Interviewer: The target is an enamine/imine deaminase from Marinomonas: MLHSIETKLAPSESEICSQAIKSGSWVFLSGQIPLLVESNTLLDGSIEEQTAQVFRNLENIAKASGGSLSDVVKLTIYLKNMANLAEFNREMVKHFQDPLPARAVISVAALPMNAELEVEAIMMIADPAWALAVT

The starting binder is a nanobody, numbered sequentially along its chain: QLQLVESGGGLVQPGGSLRLSCEASGFIFNIIVDAWYRQAPGKQRELVAFINIWGEKKYADSVKGRFTISRDNAKNTVYLQMNSLRPEDTAIYYCAKAEHLRGVEVELYWGKGTPVTVSS

Where does it sit?

Designer: Largely against the target's C-terminal helix, where P128 and L132 offer a nonpolar surface. The binder's CDR2 also reaches target H3 and I5, and CDR3 hydrogen-bonds to target D71. All structures and outcomes here are computed rather than measured.

Interviewer: Can you tell me whether the first trial, H100→N, improves predicted affinity?

Designer: Yes, predicted affinity improves. In CDR3, asparagine keeps histidine's hydrogen bond to target D71 and packing on I125, and adds a bond to the target's A126 backbone. That may outweigh the backbone bonds lost by binder G103. This becomes the template, the best design so far, on which further mutations are made.

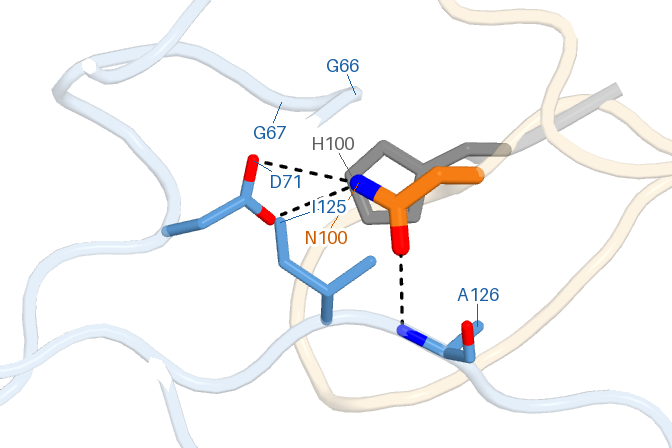
H100→N near target D71, I125 and A126, with the old side chain gray, the new one orange and target residues blue. In every panel, a dashed line is a polar contact in that particular model; the discussion ignores those that don't recur across predictions.

Interviewer: Evaluate N30→H + V106→I: better, worse or equivalent?

Designer: About equivalent in the predictions, so the template stays. In CDR3, isoleucine rests on target A131, whereas valine only grazes A126. In CDR1, histidine loosens asparagine's contact with target G67. The effects may cancel, or both may be small.

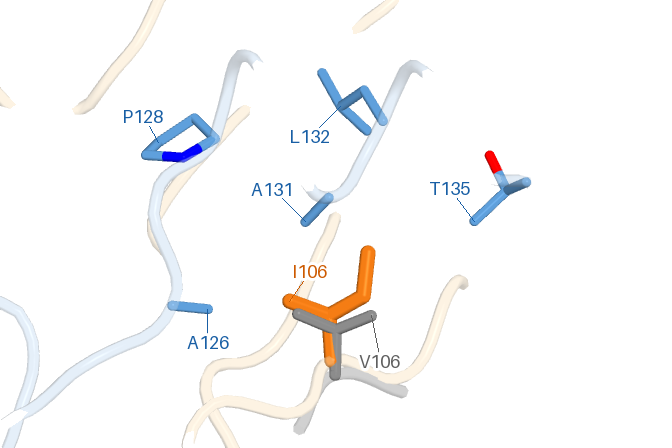
V106→I near target A126, P128 and A131.

Interviewer: What would you expect from I32→N + W54→T?

Designer: Expect far weaker binding, with no reliable placement of the nanobody. In the template, CDR1's I32 lies against target G66 and A126, and CDR2's W54 covers target H3, I5 and K22. The polar replacements probably sacrifice that packing, though their effects can't be separated.

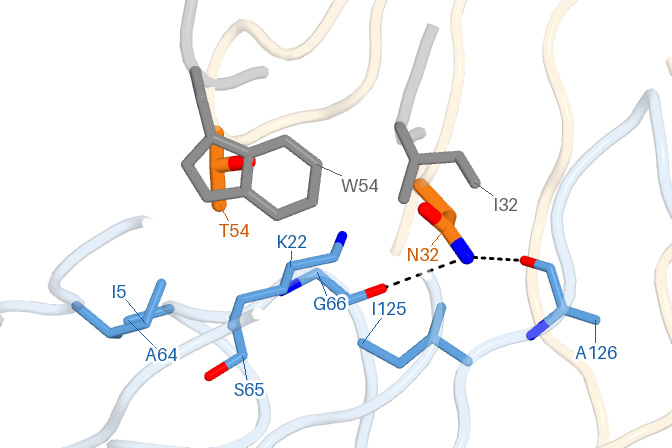
I32→N + W54→T near target I5, K22, G66 and A126.

Interviewer: True or false: I53→L + V106→F would boost predicted affinity.

Designer: True, predicted affinity goes up, and both join the template. Phenylalanine reaches target P128 and A131, while CDR2's position 53 still only brushes the target. A large ring lying on the helix is a plausible explanation, but neither mutation is tried alone.

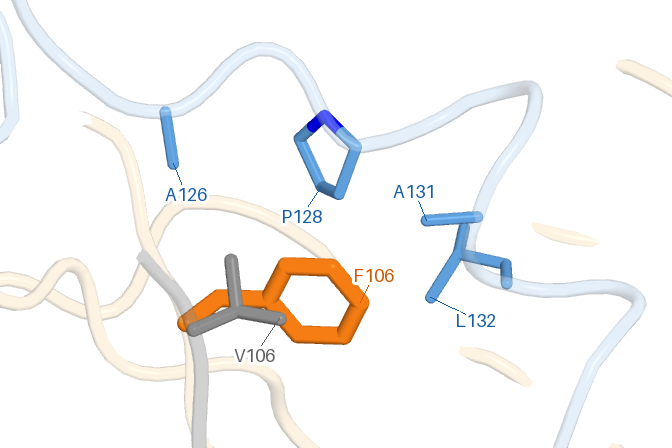
V106→F near target P128, A131 and L132.

Interviewer: Does V33→A + A98→L + G103→F improve predicted affinity?

Designer: Yes, it improves in the model, and all three carry forward. Two CDR3 positions gain steady contacts: L98 meets target P128, A131 and L132, while F103 lies on target D71, V73 and P99, its backbone bonding to D71. In CDR1, A33 keeps target P128 but gives up L132, perhaps making room for the leucine. The credit belongs to the set.

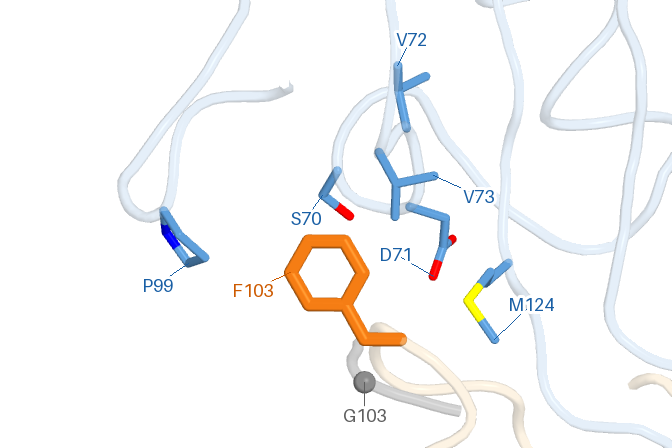
G103→F near target D71, V73 and P99.

Interviewer: How does N100→R compare: better, worse or equivalent?

Designer: A worse binder, by prediction. Arginine forms a salt bridge with target D71 and reaches G66 and G67, but drops asparagine's contacts with target I125 and A126. Binder I32 and N52 also lose some packing. Since asparagine beats histidine too, a compact polar group seems to fit best.

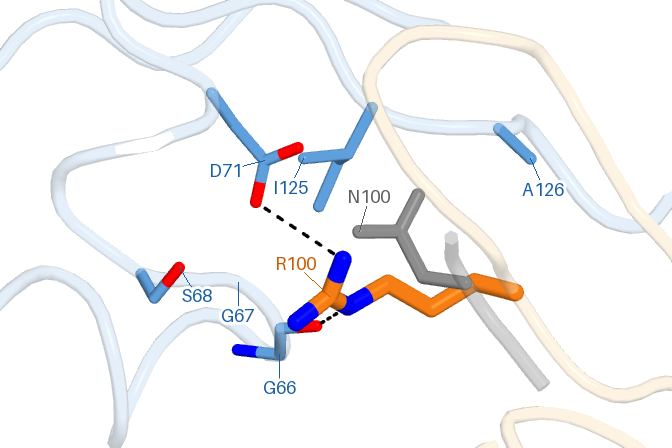
N100→R near target G66, G67 and D71.

Interviewer: What should I expect with N30→T + F50→M + R102→N?

Designer: Expect much weaker binding; no dependable complex emerges. The template's N30 is peripheral, but CDR2's F50 presses on target P128, A129 and L132, and CDR3's R102 hydrogen-bonds to the target backbone at S70, Q97 and D98. Losing either the ring or arginine's reach could be responsible.

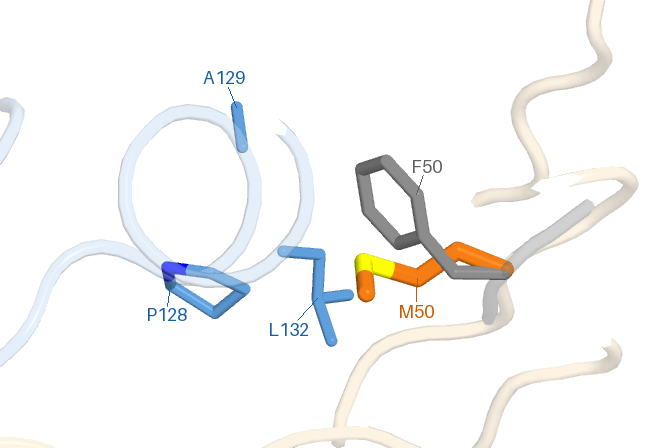
F50→M, overlaid on the template's pose, near target P128, A129 and L132.

Interviewer: True or false: I32→F + F50→Y would raise predicted affinity.

Designer: False; predicted affinity falls sharply, and the binder's position becomes uncertain. Both original residues sit against target P128. Enlarging them together may overcrowd that part of the helix, though there is no trustworthy structure to show it.

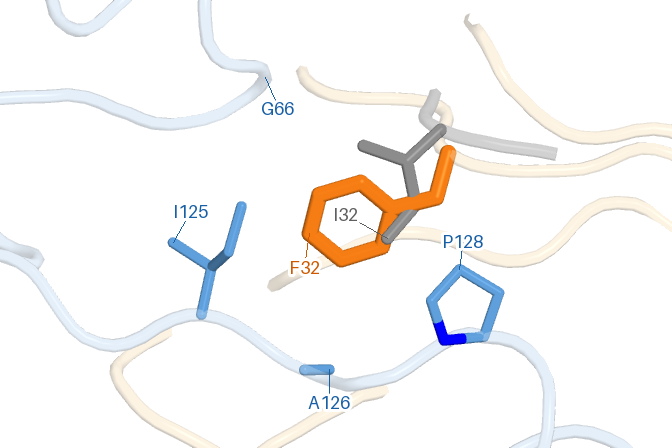
I32→F near target G66, A126 and P128.

Interviewer: Tell me whether N30→D + E105→Y + L108→Y improves modelled affinity.

Designer: No, modelled affinity drops steeply. Binder positions 30 and 105 still only skim the target. In CDR3, Y108 keeps leucine's contact with target T135, adds L132 and bonds to the A131 backbone, while the binder's framework W110 loses T135. With contacts mostly gained, they don't explain the drop.

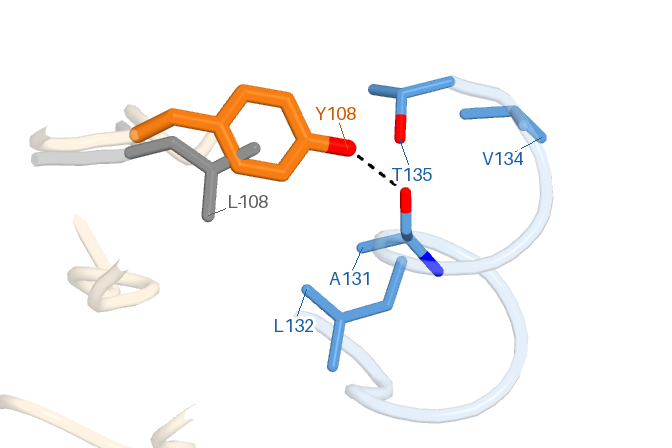
L108→Y near target A131, L132 and T135.

Interviewer: Evaluate F50→S + R102→Y + F106→L against the template.

Designer: A far worse predicted binder, with no convincing docked arrangement. The mutations remove two rings from the target helix, including binder F106 on target W130 and A131, along with arginine's backbone bonds. Any of these losses could matter.

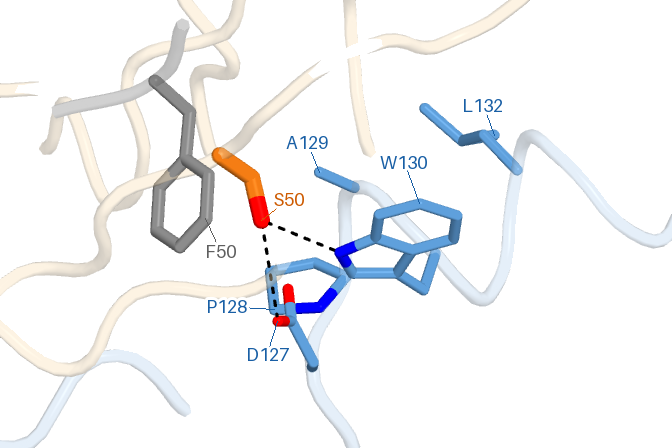
F50→S near target P128, A129 and L132.

Interviewer: What would you expect if L98→Y + R102→W were applied?

Designer: Expect far weaker binding, and the model cannot place the nanobody reliably. Tyrosine may be too bulky for leucine's spot against target P128, A131 and L132. Tryptophan, with a lone side-chain hydrogen-bond donor, is unlikely to reproduce arginine's network.

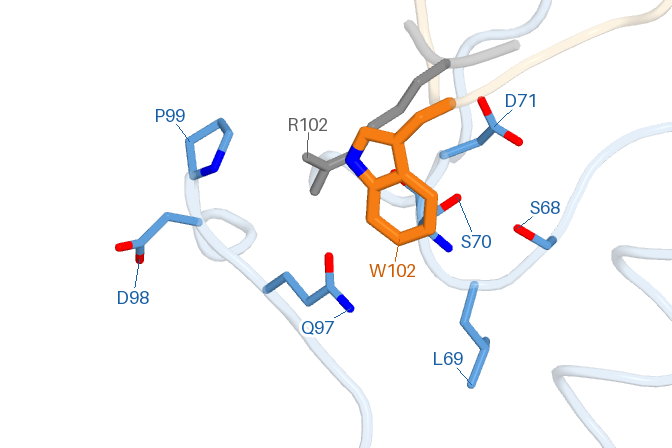
R102→W, overlaid on the template's pose, near target S70, Q97 and D98.

Interviewer: True or false: A35→D + N52→R would strengthen predicted binding.

Designer: False; predicted binding is much weaker, without a credible binding mode. CDR1's A35 touches target L132, and CDR2's N52 touches target P128. Burying charges against these nonpolar residues probably costs hydration and returns little.

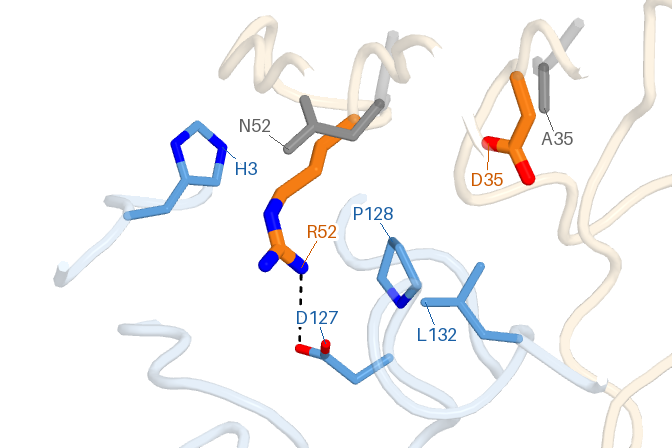
A35→D + N52→R near target H3, P128 and L132.

Interviewer: Does F50→V + L108→I improve computed affinity?

Designer: No, computed affinity drops. Isoleucine keeps leucine's contact with target T135. Valine holds target L132 but loses P128 and A129, and binder N52 also comes away from P128. Reduced coverage of the helix is the likelier cause, though the trial doesn't isolate it.

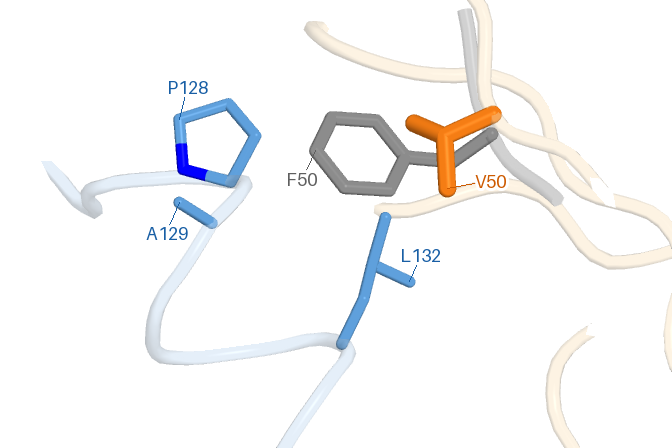
F50→V near target P128, A129 and L132.

Interviewer: Evaluate L98→N + R102→N: better, worse or equivalent?

Designer: Far worse in the prediction, which leaves the complex unresolved. Binder position 98 turns polar where leucine meets the nonpolar helix face. At binder 102, asparagine is probably too short to bridge target S70, Q97 and D98.

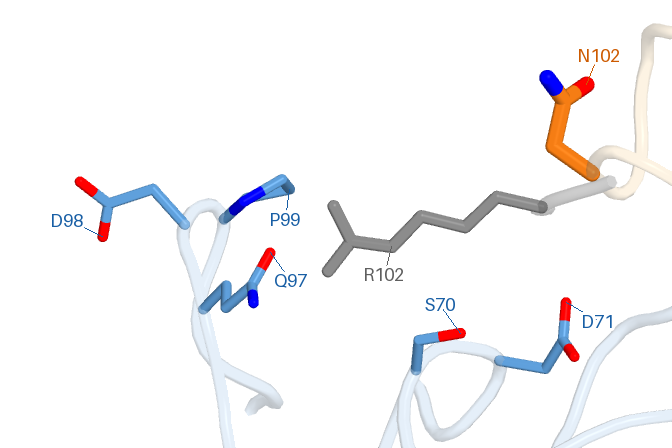
R102→N, overlaid on the template's pose, near target S70, Q97 and D98.

Interviewer: What do you expect from N52→S + E99→R?

Designer: Expect stronger binding, probably, and both enter the template. Serine eases away from target P128, while binder W54 gains target I125 and P128, and binder F106 gains target A126. The smaller residue may let the tryptophan settle closer. CDR3's position 99 has no steady target contact before or after, so any effect of its charge reversal is presumably indirect.

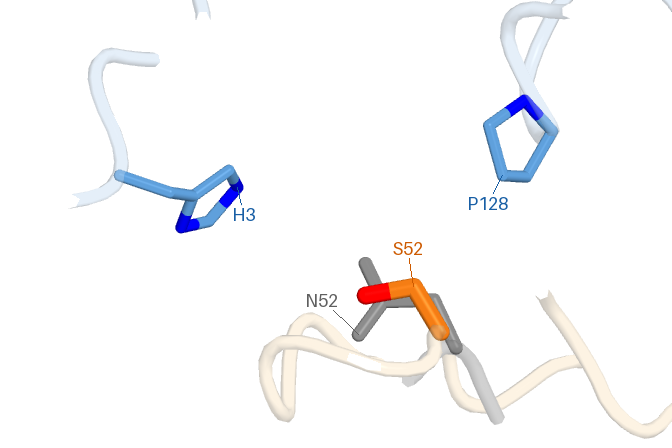
N52→S near target H3 and P128.

Interviewer: True or false: L53→P + F106→I would boost modelled affinity.

Designer: False; modelled affinity goes far down. Isoleucine retains target A131 but loses the ring's contacts with A126 and W130. Proline gives up leucine's light touch around target S65 and may distort CDR2, since neighbouring W54 loses target I125 and P128.

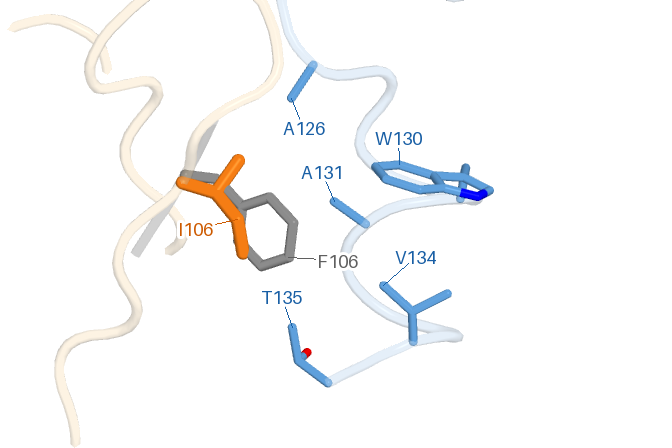
F106→I near target A126, W130 and A131.

Interviewer: Can you tell me whether F50→Y + L108→Y improves predicted affinity?

Designer: No, predicted affinity drops. Binder Y50 keeps phenylalanine's partners and Y108 again bonds to the target's A131 backbone, but the binder's framework L47 loses target L132. Crowding or a poorly accommodated hydroxyl is possible; the contacts don't settle it.

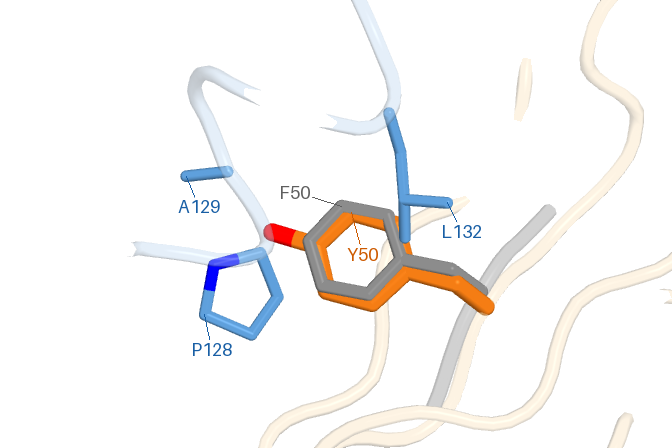
F50→Y near target P128, A129 and L132.

Interviewer: Which design comes out best overall?

Designer: The one carrying V33→A + N52→S + I53→L + A98→L + E99→R + H100→N + G103→F + V106→F. It is predicted to bind far better than the start, with a confidently modelled interface.

Its sequence is: QLQLVESGGGLVQPGGSLRLSCEASGFIFNIIADAWYRQAPGKQRELVAFISLWGEKKYADSVKGRFTISRDNAKNTVYLQMNSLRPEDTAIYYCAKLRNLRFVEFELYWGKGTPVTVSS

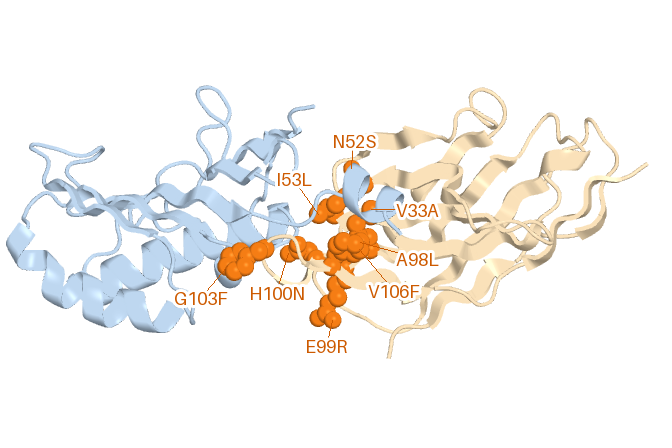
The whole final complex, with the target pale blue, the binder pale orange and side chains that differ from the start as orange spheres.

Interviewer: What does this target want from a binder?

Designer: The predictions favor closely fitted nonpolar cover for the target helix around P128, A131 and L132. The binder supplies phenylalanines at 50 and 106, aliphatic I32 and L98, small A33 and A35, and framework Y37 and L47. Binder W54 extends that cover to target H3, I5 and K22, perhaps helped by a small residue at 52.

Around target D71, they favor a compact asparagine at binder 100, an arginine at 102 that reaches the target backbone, and a ring at 103. Only position 100 is varied alone, so the other preferences are inferred from combinations.

They disfavor charges against the nonpolar helix face, shrinking the binder's rings at 50, 54 or 106, and replacing its L98 or R102. Variants with tyrosine at binder 50 or 108 also fare worse, so an added hydrogen-bonding group, like the salt bridge from R100, is no guarantee of stronger predicted binding.